# Substitutions in a minibinder against a SipL SPOCS domain-containing protein

The target is a SipL SPOCS domain-containing protein from a Bacillota bacterium.

Target sequence: MWKKARIKAERVVGECIAQIVEEAPALALPGAIKVDRIVATLTNIVHHLFPGKVVLQGFVHKQIFWVDSTNTVRHIAQDIPFCAACDIPAATPGQIVELFLQDVFTDFQLVNGFLCEKVVAHVLVKVSVLEQLDVITGQCGVFSSGPAPGQTVFQFFGCDP

Starting binder sequence: GSARIFLRILDIEDGRATMEIRTYYADVDADRDELRRRARRALEEFDPGVRVEVYIREGAGGPSTVIRMVLRVPNERVVRVIDAAEEFAEELN

Folding the sequences together gives this model.
């Protein structure tokens, strides 16, 4: 027997992946003989929702560790602004935006005491609307390939009101 | 796209967005006045008062020419401005 229930739900109107690419001028690293590591995170992210597009802006926060000529590990922190965007054709201003960091990659090279580096990150952008919906509740169909003692029952999910 | 622009929304007020767009060009000996005129032509339909600056920046791969464009448009025009700026950057490179 099918029944109606009224729910409050967020309906997704679209998703996209925003690519963040950080580029900064070459940085002099005093006494550097090698770069040990770069730790990068995204901070202070703000979004702007326009018709059909989401714009993200914020900072790539980097902590840079290098070894100098006295074999000492040294450190500097930087914040580099970024702006990224991705398309969601059905998006309109006032809808709900959610952001999910997917990954952060760094690449770097030391050239004549200067750090050359790049940070690439991907953010999943989800846009939704809050709606009140009447839904039809029902039992999903159970399909058995044959009734035999001890046989496992297989279920298909594909309910249709 | 792979066409590189840097975009920043500087302010949103009264349904209008102030946008900063930068694009980069590897040729540091290019005619800066011509680049300025081309950039203005690309975006002036959106804001006749678009400000364009052209200057040299040092970067990891060496120096490059920066074309910096600042304009103020209704929010509903922002996506079209981004598209036009990307087209300009593609034509430039």
């Amino acid at each position: 027997m099918w029944k109606k229930a009224r729910i409050k739900a967020e309906r997704v109107v679209g998703e996209c992946i925003a690519q963040i690419v950080e580029e900064a001028p070459a940085l002099a690293l005093p006494g550097a003989i090698k770069v040990d590591r770069i730790v990068a995170t995204l901070t202070n992210i703000v979004h702007h929702l326009f018709p059909g597009k989401v714009v993200l802006q914020g900072f790539v926060h980097k902590q840079i560790f290098w070894v100098d000529s006295t074999n000492t590990v040294r450190h500097i922190a930087q914040d580099i602004p970024f702006c990224a965007a991705c398309d969601i054709p059905a998006a309109t201003p006032g809808q709900i935006v959610e952001l999910f960091l997917q990954d952060v990659f760094t690449d770097f090279q030391l050239v004549n005491g200067f750090l050359c580096e790049k940070v690439v990150a991907h953010v999943l952008v989800k846009v939704s609307v809050l709606e009140q919906l009447d839904v039809i509740t029902g039992q999903c169909g159970v399909f058995s390939s044959g009734p035999a003692p001890g046989q496992t029952v297989f279920q298909f999910f594909g309910c249709d009101p | 796209g792979s066409a590189r622009i840097f975009l920043r929304i500087l302010d949103i007020e009264d349904g209008r967005a102030t946008m900063e767009i930068r694009t980069y060009y590897a040729d540091v000996d290019a005619d800066r006045d011509e680049l300025r005129r081309r950039a203005r032509r690309a975006l002036e339909e959106f804001d006749p008062g678009v400000r364009v600056e052209v200057y040299i920046r040092e970067g990891a791969g060496g120096p490059s020419t920066v074309i910096r464009m600042v304009l103020r448009v209704p929010n509903e025009r922002v996506v079209r401005v981004i598209d036009a700026a990307e087209e300009f950057a593609e034509e430039l490179n």

All structures and effects described here are computed predictions, and none has been measured in the laboratory.

## The second helix at target Lys53

The first mutant carries V79A, in the binder's second helix, where Val79 rests against target Lys53. It is a far better predicted binder than the starting design and becomes the parent sequence. Ala79 keeps the contact with Lys53, and binder Asp83, one helical turn away, gains a salt bridge to the same lysine. The smaller side chain probably gives the two charged groups room to meet.

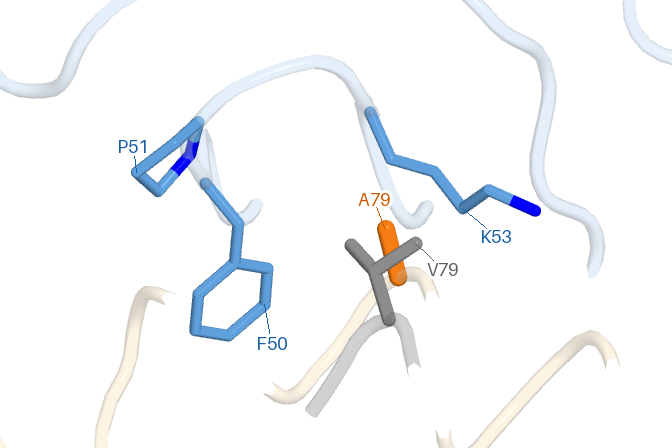
V79A is shown with target Phe50, Pro51 and Lys53, with the old side chain in gray, the new one in orange and target residues in blue. The close-ups each come from a single predicted structure, whose polar contacts are dashed; the text counts only contacts that most of the models share.

A79Q replaces the alanine lying against target Lys53 with a longer, polar side chain. Predicted affinity is far lower, and the parent sequence keeps Ala79. The mutant cannot be placed reliably on the target, so its contacts are unknown, but the result fits the idea that space at position 79 is limited.

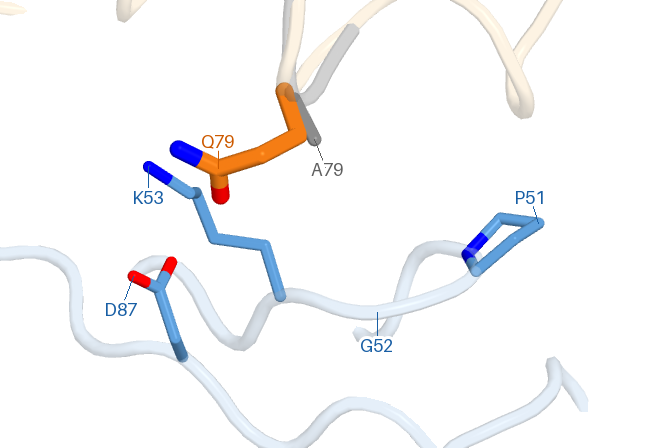
A79Q is laid onto the earlier design's pose, beside target Pro51, Gly52, Lys53 and Asp87.

## The first strand and the target's strands

F6Y adds a hydroxyl group to binder Phe6, a first-strand residue that contacts target Pro81 and Phe82. The substitution is predicted to impair binding and is not retained. Tyr6 loses both contacts and only grazes target Glu23. A likely explanation is that the hydroxyl is poorly accommodated against these nonpolar neighbors and displaces the ring.

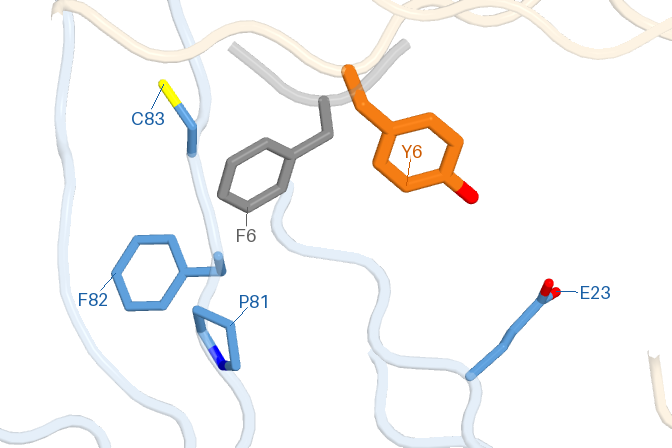
F6Y is shown with target Glu23, Pro81, Phe82 and Cys83.

R8H+I9Y changes adjacent residues in the same strand. Binder Arg8 has only marginal contact with target Gln57, whereas Ile9 sits among target His48, Phe50, Val55 and Gln57 and forms a backbone hydrogen bond to Gln57. The pair is computed to be highly unfavorable and is dropped. The binder shifts, leaving His8 just in reach of target Pro81 and Tyr9 just in reach of Gln57, while binder Leu10 moves against His48 and Phe50. Tyrosine may be too large for the isoleucine's site, although its effect cannot be separated from that of R8H.

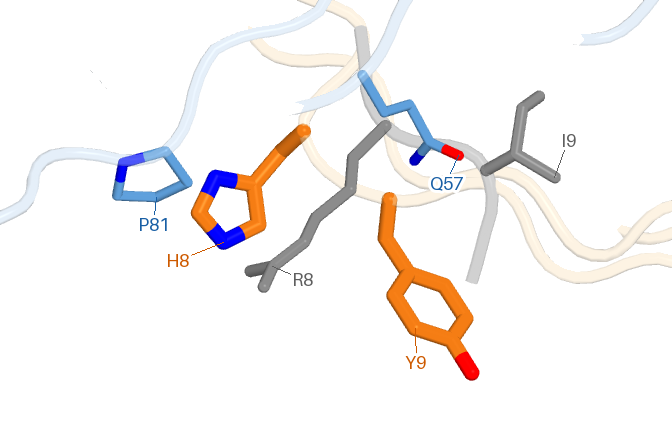
R8H+I9Y is shown with target Gln57 and Pro81, with the old binder laid onto the new pose.

## The patch around target Phe50

I9N+A17F makes binder Ile9 polar and enlarges Ala17 in the second strand; both original residues touch target Phe50. This mutant is a much poorer predicted binder, and the parent sequence stands. In a shifted pose, Asn9 only brushes target Gln57, Phe17 lies against target His48, and binder Ile12 leaves Phe50. Binder Arg57 gains hydrogen bonds to the backbone of target Glu23 and Ala24, but these apparently cannot make up for the disrupted hydrophobic cluster. Either substitution could be responsible.

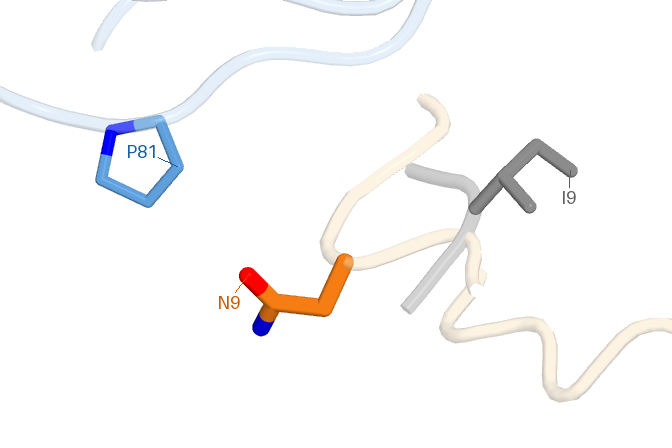
I9N is shown near target Pro81, with the old binder laid onto the new pose.

V78W puts a large indole ring in place of binder Val78, which meets target Phe50 from the second helix. The change is expected to hurt greatly, and valine is retained. No dependable bound arrangement emerges, so overcrowding around Phe50 is only a plausible inference.

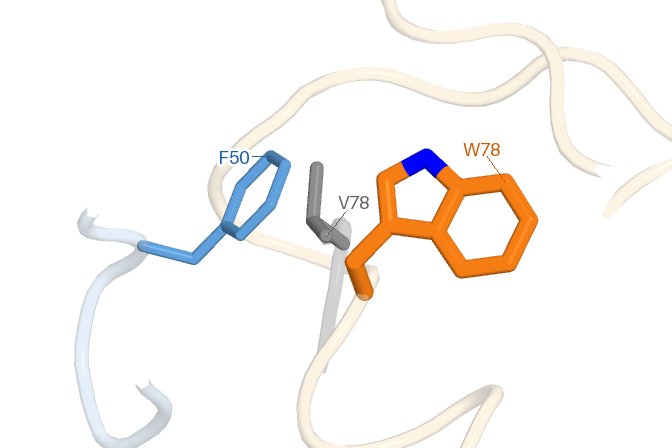
V78W is shown beside target Phe50.

A17F+V78A enlarges one binder residue touching target Phe50 and shrinks another. Predicted affinity is far lower than for the parent sequence, so neither substitution is kept. The binder's placement is again too uncertain to assign contacts. Any room freed at position 78 does not seem to compensate for a ring at position 17, and losing the valine may carry its own cost.

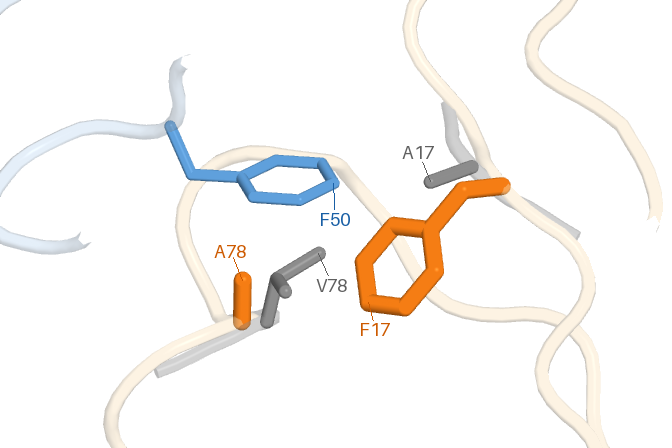
A17F+V78A is shown with target Phe50.

A17G+D83E removes the binder methyl group that touches target Phe50 and lengthens the acidic side chain paired with target Lys53. The combination is computed to be unfavorable and is set aside. Neither Gly17 nor Glu83 holds a consistent contact with the target. Both losses may contribute, and the missing salt bridge suggests that geometry matters as well as charge at binder position 83.

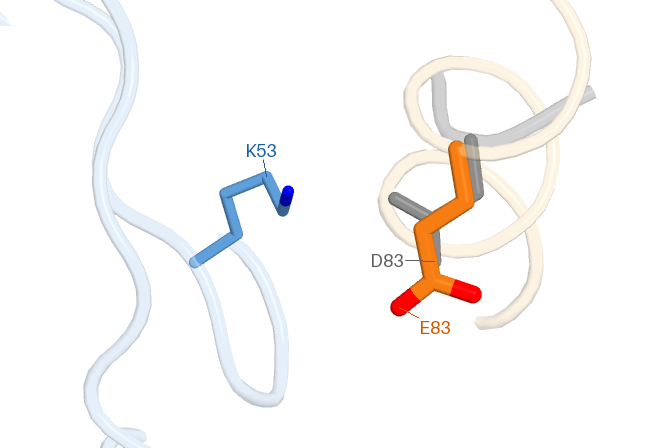
D83E is shown with target Lys53.

## The surface around target Lys53 and Val55

L7I+I82F alters binder Leu7, which lies against target Val55 and Cys83, and binder Ile82, which contacts target Lys53 from the second helix. Predicted affinity is essentially unchanged, and the parent sequence stays as it is. The new phenylalanine reaches target Lys53, Val55 and Ala85, but the pose shifts, Ile7 keeps only a light touch on Cys83, and binder Asp83 loses its salt bridge. The gains and losses may roughly cancel.

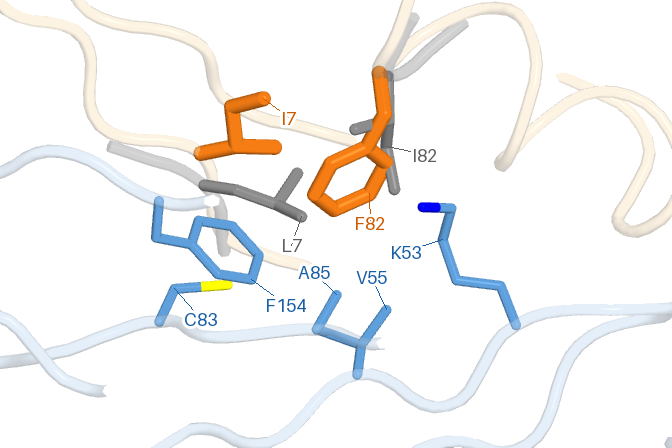
L7I+I82F is shown with target Lys53, Val55, Cys83, Ala85 and Phe154.

I5M+A79D changes binder Ile5, a loop residue with no persistent target contact, and Ala79, which adjoins target Lys53. The result is a poorer predicted binder, which is not carried forward. Met5 likewise makes no lasting contact. Asp79 touches Lys53 and forms a salt bridge with it, but also comes close to target Asp87. Repulsion between the acids, or added bulk where alanine also outperforms valine and glutamine, may outweigh the new bridge. An effect of I5M cannot be excluded.

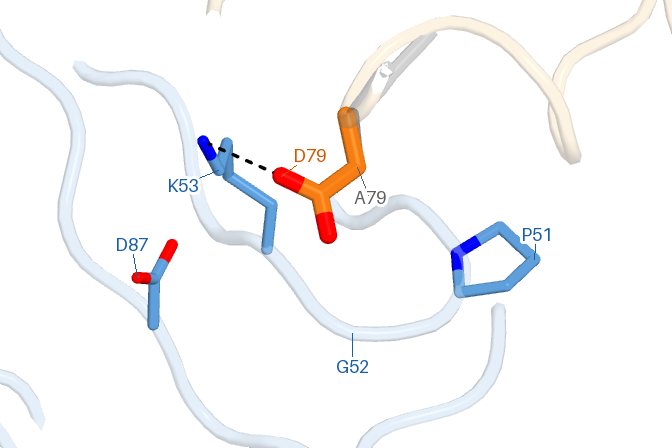
A79D is shown with target Pro51, Gly52, Lys53 and Asp87.

## The loop near target Glu23

A60P+G61R changes consecutive residues in a binder loop. Ala60 rests on target Pro25, and Gly61 has no regular partner on the target. Together the substitutions are predicted to improve binding, and both join V79A in the parent sequence. Pro60 now lies against target Glu23 and Ala24, while Arg61 forms a salt bridge with Glu23. Adding proline and removing glycine may stiffen the loop, and the charge pair may also help, but neither substitution can be credited alone.

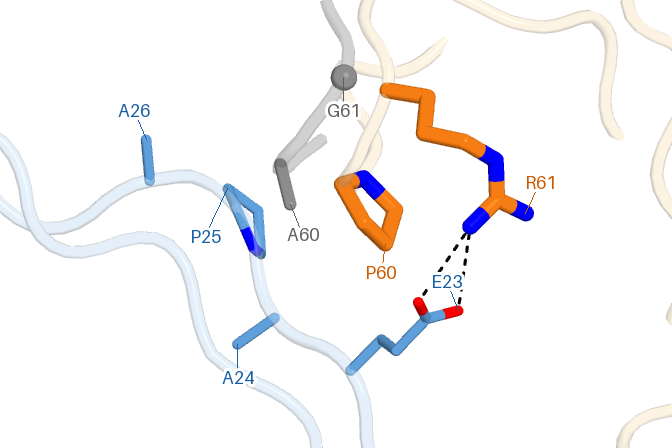
A60P+G61R is shown with target Glu23, Ala24, Pro25 and Ala26.

## Strand contacts with target Cys83 and Phe50

L7P+R32V replaces binder Leu7, the first-strand neighbor of target Val55 and Cys83, and Arg32, a first-helix residue with no stable target contact. Predicted affinity is higher, and this mutant becomes the parent sequence. Pro7 only skims target Val55, Cys83, Ala84 and Ala85, and Val32 stays out of the interface. Binder Arg8 now settles against target Gln57 and Cys83, while packing is lost between binder Phe6 and target Phe82, binder Ile9 and target Gln57, and binder Pro60 and target Ala24. Proline may reshape the strand in a way that seats Arg8, but the contacts do not clearly explain the gain, and R32V could act through the binder's fold.

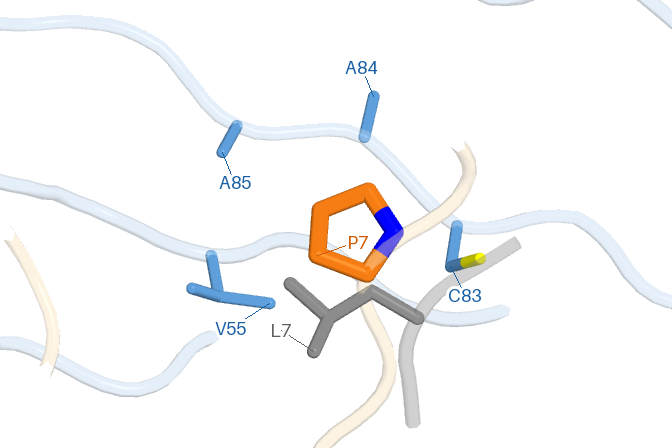
L7P is shown with target Val55, Cys83, Ala84 and Ala85.

A17L lengthens the side chain of binder Ala17, which faces target Phe50. The substitution is computed to be strongly unfavorable, and alanine stays. Leu17 still touches Phe50, and binder Glu86 gains a salt bridge to target Lys53. However, binder Arg8, Ile9 and Ile12 lose their packing against target Gln57, Val55 and His48, respectively. The larger residue probably props the first strand away from the target, which would also fit the two mutants containing A17F.

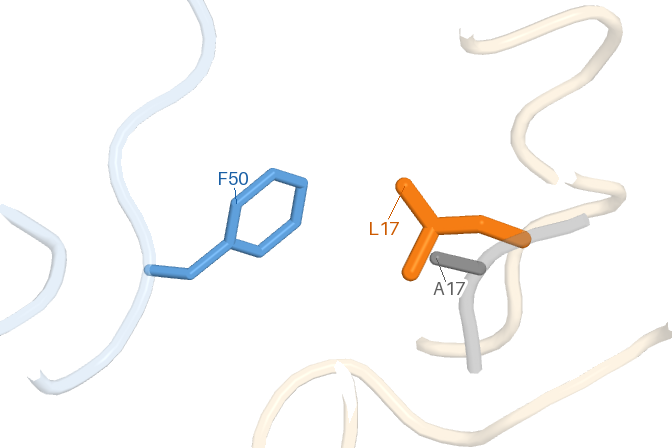
A17L is shown beside target Phe50.

## Contacts with target Glu23, Lys53 and Cys83

P60A+I82L restores alanine in place of binder Pro60, which touches target Glu23, and exchanges binder Ile82, next to target Lys53, for its isomer. The pair is expected to hurt and is not adopted. Ala60 contacts target Cys116 instead of Glu23, while Leu82 remains on Lys53. The change of partner suggests that proline helps position the loop, although the different branching of leucine may matter too.

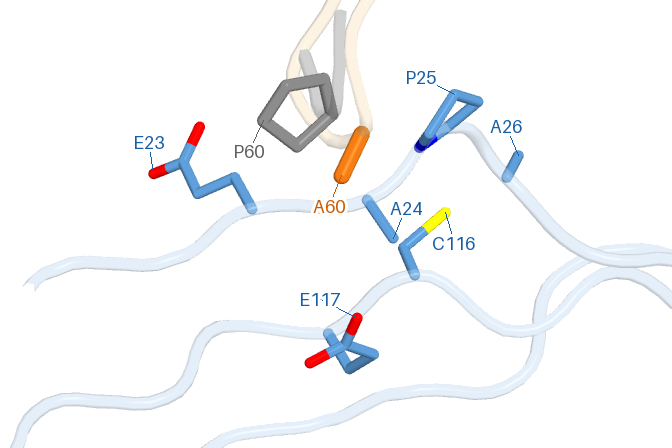
P60A is shown with target Glu23, Ala24, Pro25, Ala26, Cys116 and Glu117.

P7F+N75S replaces binder Pro7, in light contact with target Val55, Cys83, Ala84 and Ala85, and binder Asn75, which meets target Phe50 from the second helix. Predicted affinity is lower, so the parent sequence is unchanged. Phe7 presses more fully against the proline's neighbors, Ser75 still touches Phe50, and binder Phe6 lies against target Pro81 and Phe82. Meanwhile, binder Arg4, Arg8 and Ile9 lose contact with target Val21, Cys83 and Val55, respectively. Filling this site may come at the expense of the rest of the strand, though N75S could share the responsibility.

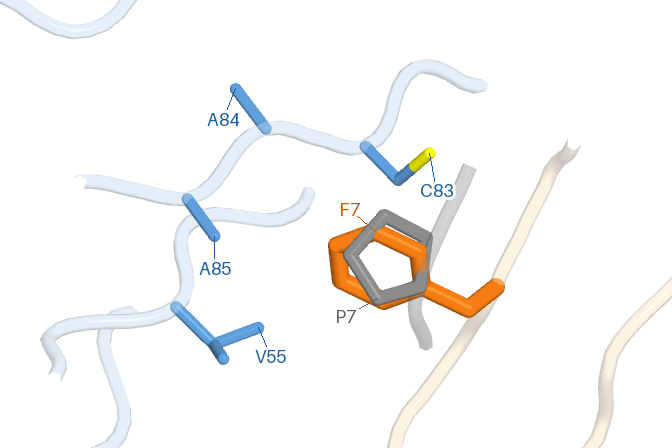
P7F is shown with target Val55, Cys83, Ala84 and Ala85.

## The interface as a whole

The best design carries L7P+R32V+A60P+G61R+V79A. It is a far better predicted binder than the starting sequence, and its interface is modelled with confidence.

Final binder sequence: GSARIFPRILDIEDGRATMEIRTYYADVDADVDELRRRARRALEEFDPGVRVEVYIREGPRGPSTVIRMVLRVPNERVARVIDAAEEFAEELN

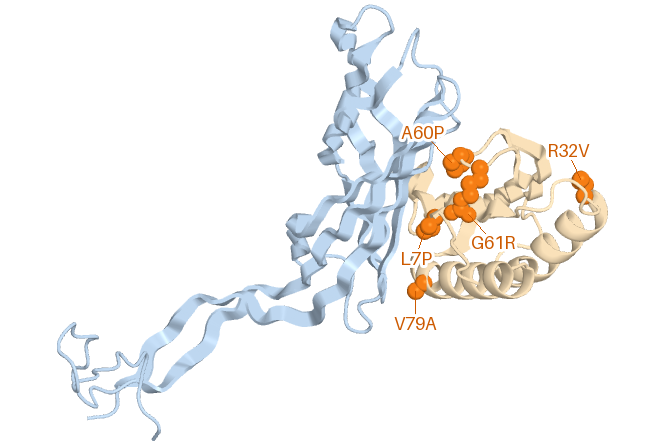
The final complex is shown with the target in pale blue, the binder in pale orange and the side chains that differ from the start as orange spheres.

The predictions favor a closely fitted, mostly hydrophobic cluster around target Phe50, formed by binder Ile9, Ile12, Ala17, Asn75 and Val78. Medium-sized aliphatic side chains suit positions 9 and 78, and alanine suits position 17. Leucine at 17 and tryptophan at 78 are each computed to be very unfavorable, as are both double mutants that replace Ile9.

Along the first strand, the favored arrangement has a backbone hydrogen bond from binder Ile9 to target Gln57 and a hydrogen bond from binder Arg8 to the backbone of target Phe82. Nearby, binder Arg4 hydrogen-bonds to target Gln19. Phenylalanine is preferred to tyrosine at binder position 6. Prolines at 7 and 60 and arginine at 61 are supported only as parts of paired substitutions. In the final model, Arg61 lies near the like-charged target Lys118 and lacks its earlier salt bridge, so that interaction is doubtful.

At target Lys53, the predictions favor a small alanine at binder position 79, alongside a hydrophobic residue at 82 and an aspartate at 83 that can form the salt bridge, despite its closeness to target Asp87. They argue against larger or acidic residues at 79, against extra bulk around target Phe50, and against gaining a local contact at the cost of those along the binder's first strand.